Nanobody recognition of a cytochrome c domain-containing protein

The target is a cytochrome c domain-containing protein from Notoacmeibacter marinus: MIDLLARKALAWAIVLFAVSDRAFASDEIDYGQVEIAIAAVGEVTADLDYGEYLAGECVSCHAVDGPKQAQIPAIAGRNREALIRAMVEYRTGFRKNKVMQTVMTTKGNEEIAALAAWYAAKER

The starting nanobody, numbered sequentially along its chain, is: QVQLVESGGGLVQPRGSLRLSCAASGFTISTSAMSWYRQAPGKEREMVSTIFPSGSRTNYSDSVKGRFTISRDNAKNTVYLHMNSLKPEDTAVYYCNAAYGFLSPWGQGTQVTVSS

This is the structural model for those sequences.
């Protein structure tokens, strides 16, 4: 299979490399950029009321008392920083799951901070 | 539509100074980390500096520490890079990027050329 590196702006690093496959959007995802995004979310003041509002679209799969399906991770009461990391990784496309990537592409830093804080505050 | 537009590049003598600007539209930068990158001909794009939402947290690559200063003006939705003590090695196209959603757009960049 011919795999191309994600195009950089001016670079047509369309040169094929003998490297492992990677996830793509329009450009190569650098995990350094992912770490920057994670840290930026960590600086946002979380709004728990907003988190509760946003969680209304999440709890059908990620129910507070545990998901109904074994493939869906239990996230209530998980470490806030771990929740931020997972959500940012889905949003950037670094972490793969088509459903979660679709959900997370519409969430900004304020939404991720709010959701992470709300779920982290739940008892397991 | 998210857009980042870099400006302020030019030709400058060694040990000279330049101020780059990055104007954002289509989103507000207030909750985003904003970064400057540069790419010299035939080189990979490399991080130069990052400023976080607080404005007081900044990172610099070792090659620019003490010479470059990143700043933000949220009211103007703009990030700046003040470059002092410029060296021929600083010659590159400079890009800004937001660690916002997946794969924030890259602009056209602004050329900085330090004569040798």
């Amino acid at each position: 299979m011919i795999d191309l590196l994600a195009r950089k702006a001016l670079a047509w690093a369309i040169v094929l490399f003998a490297v492992s496959d990677r996830a793509f959007a329009s450009d190569e995802i650098d995990y350094g950029q992912v770490e920057i995004a994670i840290a930026a979310v960590g600086e946002v003041t979380a709004d728990l009321d907003y988190g509760e509002y946003l969680a209304g679209e999440c709890v059908s799969c990620h129910a507070v008392d545990g998901p109904k399906q074994a493939q869906i991770p239990a996230i209530a009461g998980r470490n806030r920083e771990a929740l931020i990391r997972a959500m940012v990784e889905y949003r950037t496309g670094f972490r793969k799951n088509k459903v979660m990537q679709t959900v997370m592409t519409t969430k900004g830093n304020e939404e991720i901070a709010a959701l992470a804080a709300w779920y982290a505050a739940k008892e397991r | 539509q998210v857009q980042l537009v870099e400006s302020g590049g030019g030709l400058v003598q060694p040990r000279g100074s330049l101020r780059l600007s990055c104007a954002a539209s289509g989103f507000t930068i207030s909750t985003s980390a904003m970064s400057w990158y540069r790419q010299a001909p035939g080189k990979e794009r490399e991080m130069v500096s990052t400023i976080f939402p607080s404005g007081s947290r900044t990172n610099y690559s070792d090659s620019v520490k003490g010479r470059f200063t990143i700043s933000r003006d949220n009211a103007k939705n703009t990030v700046y890079l003040h470059m002092n003590s410029l060296k021929p090695e600083d010659t590159a196209v400079y890009y800004c990027n937001a660690a916002y959603g997946f794969l924030s757009p890259w602009g056209q960049g602004t050329q900085v050329t330090v004569s040798s």

All structures and binding effects described here are computational predictions, not experimental measurements.

The first mutant combines Ser35Gly in CDR1 with Leu103Tyr in CDR3. Ser35 has no steady contact with the target, and Leu103 only grazes the target's Asp27. The pair is predicted to be strongly deleterious, and the starting sequence remains the working design. No reliable pose emerges. Glycine may loosen the nanobody's fold, or tyrosine may be too bulky, but the effects cannot be separated.

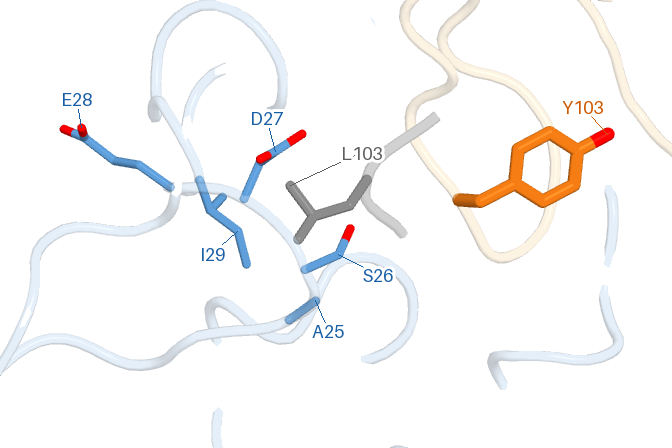
Leu103Tyr laid onto the earlier pose near target residues Ala25 to Ile29, with the old side chain gray, the new one orange and the target's residues blue. These views use one predicted model apiece and draw its polar contacts as dashes; the discussion ignores those that don't recur across predictions.

Leu103Asn changes the same lightly engaged leucine on its own. This swap is predicted to be neutral and is not kept. The pose shifts, and asparagine brushes the target's Arg91, suggesting that leucine's hydrophobic surface contributes little here.

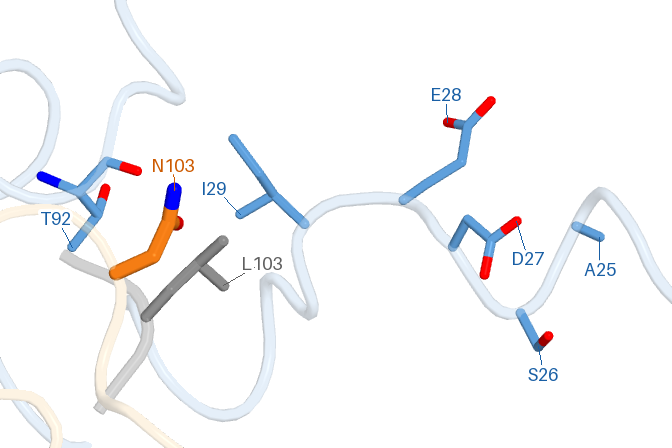
Leu103Asn near target residues Ala25 to Ile29 and Thr92.

Phe52Ser replaces a CDR2 ring that lies against Ile36, Ala39, Ala40 and Glu43 on a target helix. The prediction is strongly deleterious, so phenylalanine stays. The mutant has no dependable pose, probably because serine is too small and polar to cover this largely hydrophobic patch.

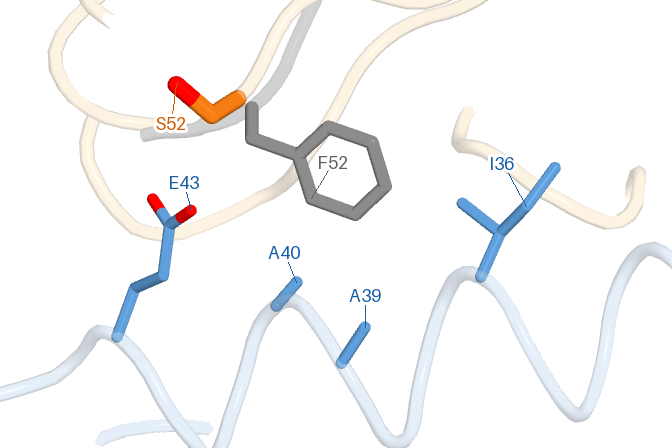
Phe52Ser laid onto the earlier pose beside the target's Ile36, Ala39, Ala40 and Glu43.

Phe52Tyr alters the same ring, together with Phe102Lys in CDR3. Phe102 rests on the target's Thr105 and shares a main-chain hydrogen bond with its Arg91. Predicted to be beneficial, this mutant becomes the working design. In a shifted pose, Tyr52 covers the target's Ile36 and Ala39, while Lys102 just reaches Thr92. Tyrosine preserves aromatic packing and lysine may suit a more exposed position, but neither can be credited alone.

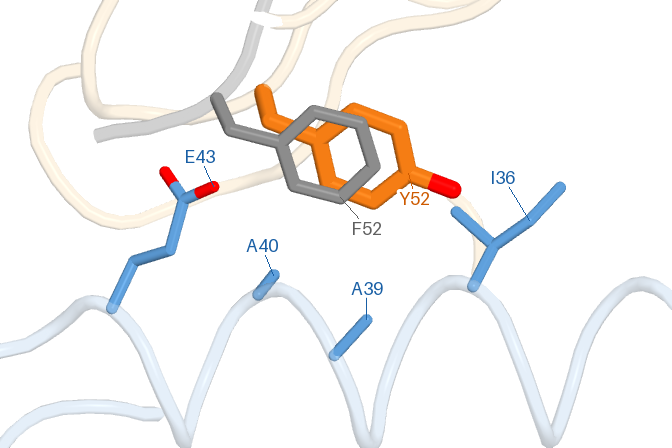
Phe52Tyr beside the target's Ile36, Ala39, Ala40 and Glu43.

Ala99Pro changes a CDR3 residue that now sits against the target's Ile36. The swap is predicted to be beneficial and is carried forward. The pose shifts again, with proline contacting Gln33, Ile36 and Ala37 of the helix. The binder's Tyr100 gains a backbone hydrogen bond to the target's Arg91 and packing against Gly108, and Lys102 pairs its main chain with that of the target's Ile29. Proline restricts backbone rotation, so it may hold the loop in a shape that favors these contacts.

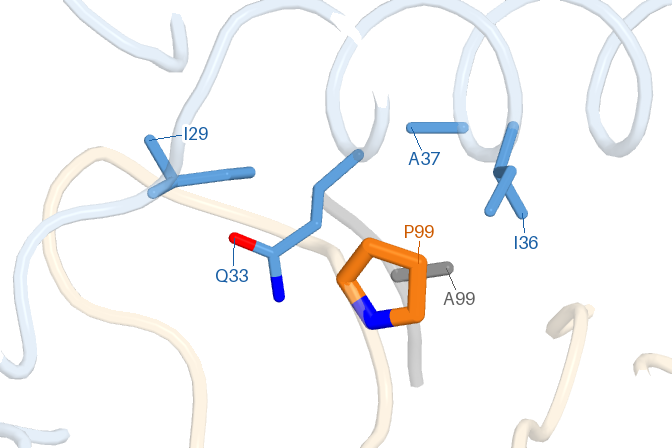
Ala99Pro near the target's Ile29, Gln33, Ile36 and Ala37.

Ser35Asn is paired with Tyr100His. Ser35 now skims the target's Ile36, while Tyr100 lies against Arg91 and Gly108 and hydrogen-bonds to Arg91 through its backbone. Together the swaps are predicted to be strongly deleterious, and both are dropped. No credible pose is found. The smaller, more polar histidine may pack poorly, or asparagine may crowd position 35.

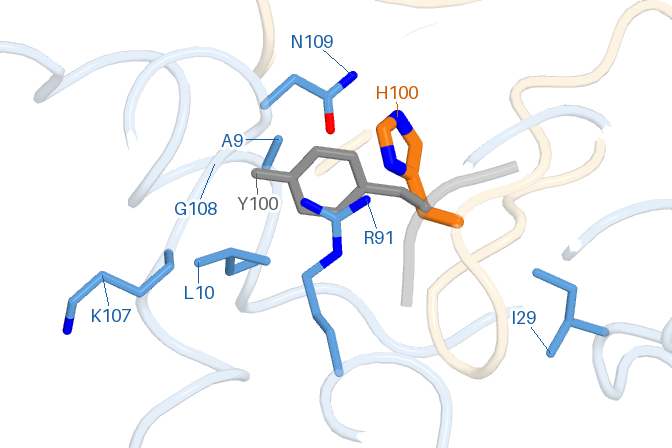
Tyr100His laid onto the earlier pose, with target residues including Ile29, Arg91 and Gly108.

Pro99Tyr puts an aromatic side chain where proline meets the target's Gln33, Ile36 and Ala37. The predicted effect is deleterious, and proline is retained. Tyrosine reaches the same three residues, but the pose moves. The binder's framework Tyr37 gains a hydrogen bond to the target's Gln33 as Asn97 loses one, and Tyr100 loses both its bond and its packing with Arg91. Proline's value therefore seems to lie in positioning its neighbors.

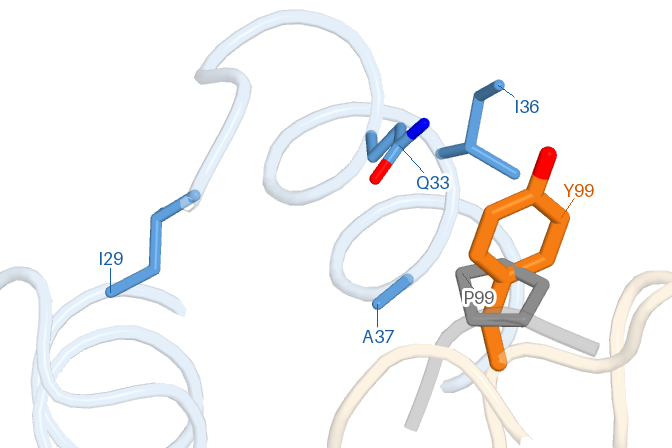
Pro99Tyr near the target's Ile29, Gln33, Ile36 and Ala37.

Ser32Leu enlarges a CDR1 residue in marginal contact with the target's Ala40 and Asn109. It is predicted to be beneficial, and Leu32 joins the working design. Leucine makes the same faint contacts, so they do not explain the gain.

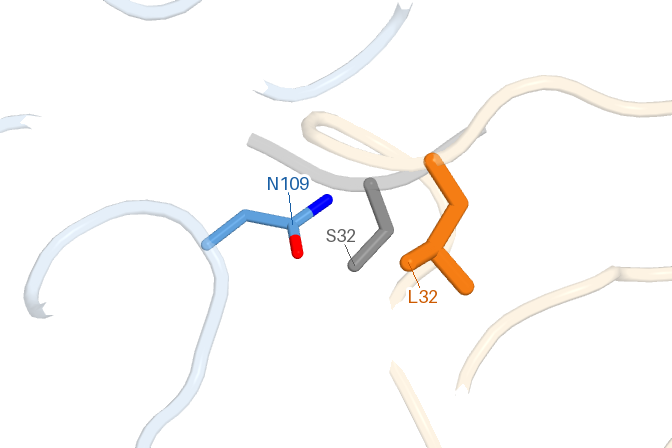
Ser32Leu near the target's Asn109.

Thr50Phe replaces a small CDR2 side chain that presses on the target's Ile36. This mutant is predicted to be strongly deleterious and is set aside. Phenylalanine still meets Ile36, and the binder's Lys102 adds packing against the target's Thr92. No lost contact accounts for the result, though a large ring may fit poorly where threonine suffices.

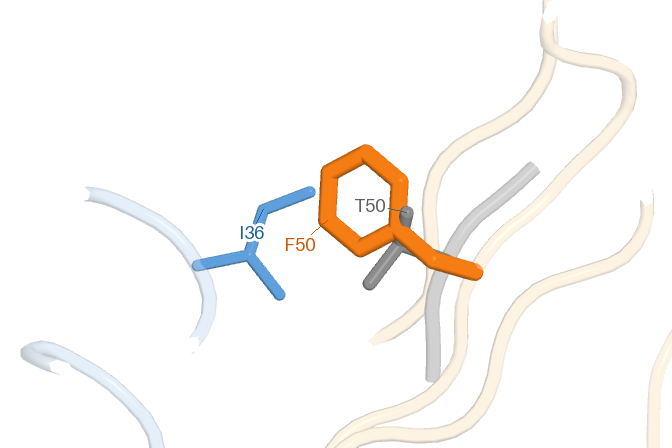
Thr50Phe beside the target's Ile36.

Tyr100Gln removes the ring that rests on the target's Arg91 and Gly108. The swap is predicted to be deleterious, so tyrosine remains. Glutamine keeps the backbone hydrogen bond to Arg91 but loses both packing contacts. The broad aromatic face, well suited to lying along an arginine, appears to matter in its own right.

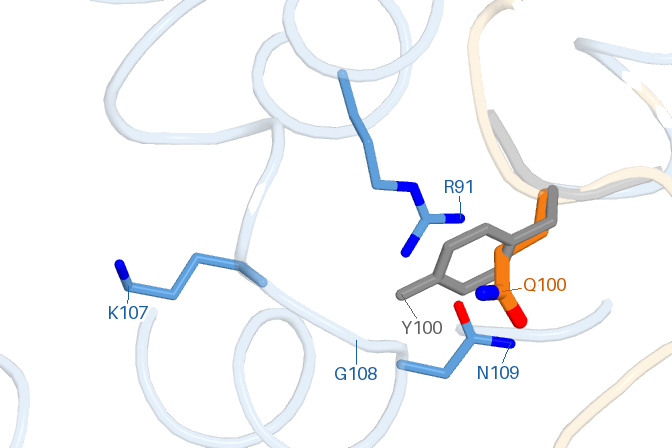
Tyr100Gln near the target's Arg91, Lys107, Gly108 and Asn109.

Ser54Val changes a CDR2 serine that hydrogen-bonds to the target's Glu43 through both side chain and backbone. The prediction is deleterious, and serine is kept. Valine merely leans on Glu43. The binder gains a salt bridge from Arg57 to Glu43 and packing of Lys102 on Thr92, but these apparently cannot replace two hydrogen bonds to a carboxylate.

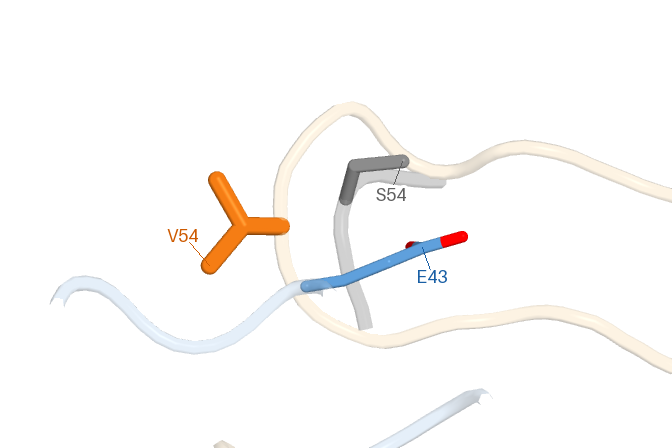
Ser54Val beside the target's Glu43.

Ser54Ile and Tyr100Asp together replace the serine bonded to the target's Glu43 and the ring lying on its Arg91 and Gly108. The combination is predicted to be strongly deleterious and is discarded. The nanobody adopts a different pose, with Ile54 against the target's Leu54, Lys107 and Glu111, and Asp100 loosely near Glu43, Val44 and Thr45. Removing two anchors at once probably leaves too little to hold the earlier orientation.

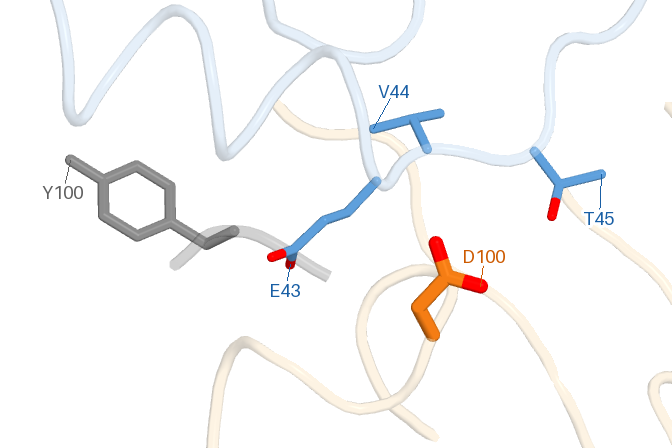
Tyr100Asp near the target's Glu43, Val44 and Thr45, with the old binder laid onto the new pose.

Asn97Met and Ser104Asp both fall in CDR3. Asn97 hydrogen-bonds to the target's Gln33, and Ser104 lightly touches Ile29. A strongly deleterious effect is predicted, and neither swap is adopted. The model settles on no reliable pose. Methionine cannot reproduce the amide's hydrogen bonding, and aspartate brings negative charge near the target's Asp27 and Glu28; either could be responsible.

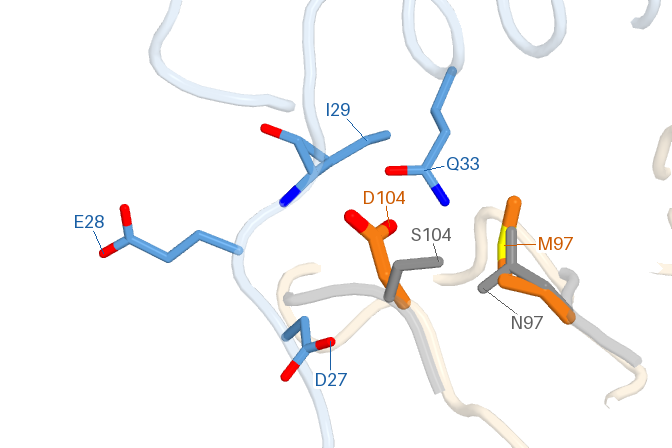
Ser104Asp and Asn97Met laid onto the earlier pose near the target's Asp27, Glu28, Ile29 and Gln33.

Leu103Ala shortens the leucine that now grazes Ser26 and Asp27 on a target strand. It is predicted to be neutral, leaving the working design unchanged. Alanine makes no steady contact, which agrees with the asparagine mutant in suggesting that this side chain is dispensable.

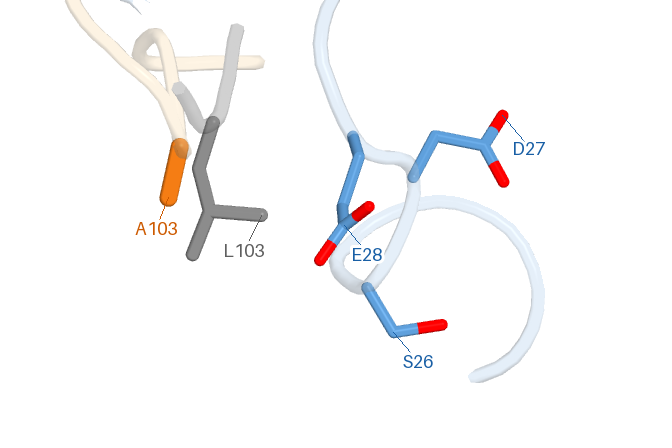
Leu103Ala near the target's Ser26, Asp27 and Glu28.

Gly101Ala adds a methyl group where CDR3 passes close to the target's Ile29, Arg91 and Thr92. This too is predicted to be neutral, and glycine stays. The same light contacts persist, and the binder's Lys102 settles against Thr92. There seems to be room for a methyl, but no reward for it.

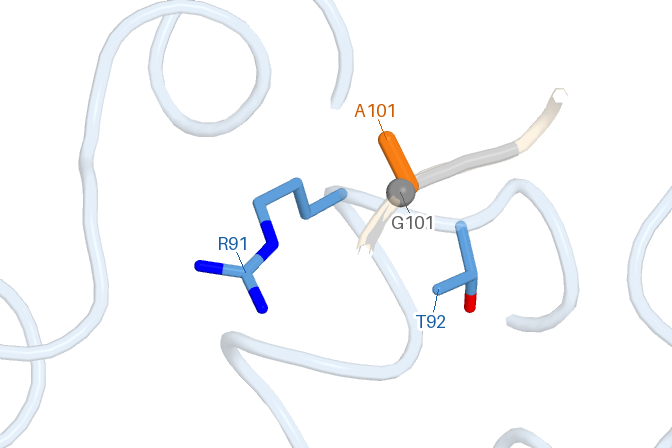
Gly101Ala near the target's Arg91 and Thr92.

Thr31Leu changes a CDR1 residue that contacts the target's Val44 and Glu110 and forms a backbone hydrogen bond to Asn109. The predicted effect is neutral, and the swap is not taken up. The pose shifts and the Glu110 contact disappears, but leucine keeps the other two. The tolerance plausibly reflects a bond that needs only the main chain and packing that either side chain can supply.

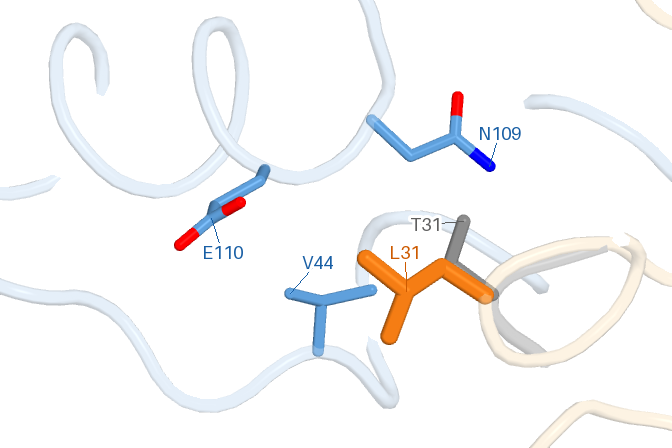
Thr31Leu near the target's Val44, Asn109 and Glu110.

Ser54Asn is combined with Gly101Tyr, replacing the serine doubly bonded to the target's Glu43 and the glycine near its Ile29, Arg91 and Thr92. The mutant is predicted to be strongly deleterious and is rejected. Asn54 only brushes Glu43, and the binder's Pro53 loses its packing there, although Arg57 gains a salt bridge to it. Tyr101 lies against the target's Arg91 and Thr105. Lost hydrogen bonds and added bulk may both contribute.

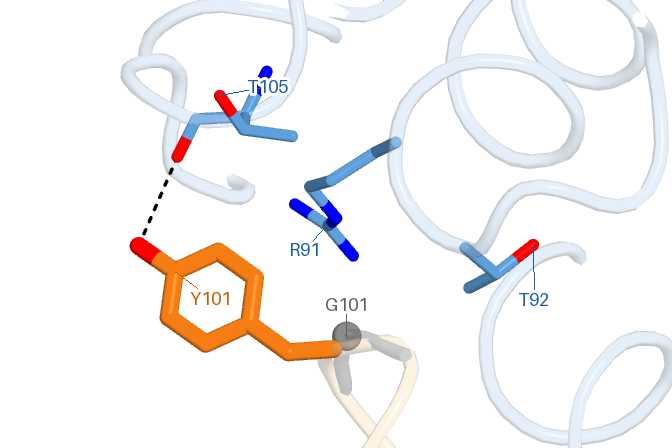
Gly101Tyr near the target's Arg91, Thr92 and Thr105.

Gly101His places a ring at the same lightly contacting glycine, with no other swap. It is predicted to be deleterious, so glycine is again retained. Histidine packs against the target's Arg91 and hydrogen-bonds to the backbone of Thr105. These added contacts do not explain the decline, but since alanine is tolerated, a large side chain may strain the loop.

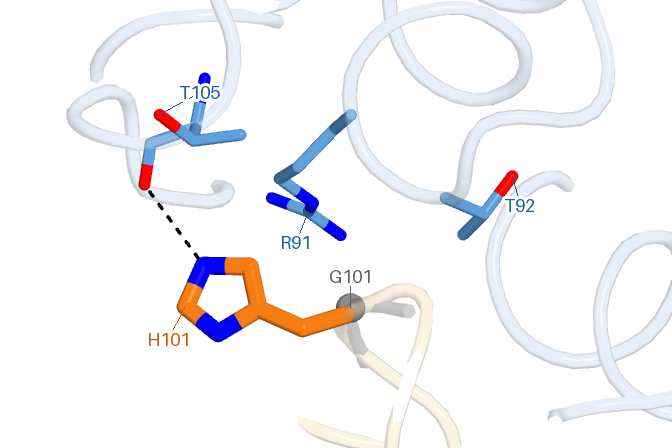
Gly101His near the target's Arg91, Thr92 and Thr105.

Arg57Glu reverses the charge of a CDR2 residue in slight contact with the target's Ala39 and Glu43. The swap is predicted to be strongly deleterious, and arginine remains. No trustworthy pose results. Arg57 forms a salt bridge with Glu43 in the starting design and some mutants, so repulsion between the two glutamates is a likely cause.

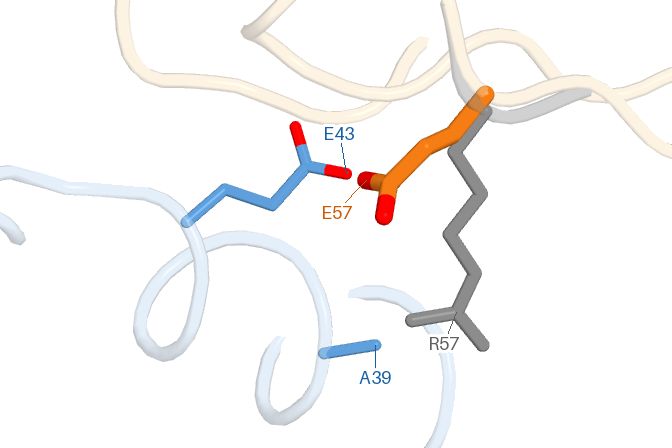
Arg57Glu laid onto the earlier pose near the target's Ala39 and Glu43.

The best design overall carries Ser32Leu, Phe52Tyr, Ala99Pro and Phe102Lys. It is predicted to be a large improvement on the start and has a confidently modelled interface. Its sequence is: QVQLVESGGGLVQPRGSLRLSCAASGFTISTLAMSWYRQAPGKEREMVSTIYPSGSRTNYSDSVKGRFTISRDNAKNTVYLHMNSLKPEDTAVYYCNAPYGKLSPWGQGTQVTVSS

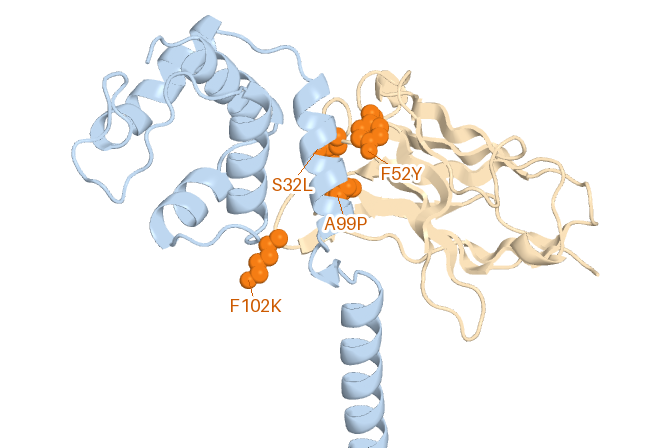
The final complex, with the target pale blue, the binder pale orange and the side chains that differ from the start as orange spheres.

The predictions favor a binder that covers the target helix from Gln33 to Glu43. Its hydrophobic patch around Ile36, Ala39 and Ala40 takes an aromatic ring at binder position 52, flanked by a compact Thr50 and Pro53. The target's Glu43 is best served by hydrogen bonds from Ser54, with positive Arg57 nearby, and its Gln33 pairs with Asn97. In CDR3, the preferred arrangement is proline at 99, tyrosine at 100 against the target's Arg91 and Gly108, a small residue at 101, and Lys102 bonded through its main chain to the target's Ile29. The binder's Thr31 and framework Arg45 complete the interface, with a backbone bond to Asn109 and a salt bridge to Asp27 respectively. Leucine is favored at 32 for no evident reason, while 31 and 103 tolerate the single swaps tried. The predictions disfavor bulky rings at 50, 99 and 101, loss of the ring at 52 or 100, a hydrophobic residue at 54, and negative charge facing the target's Glu43.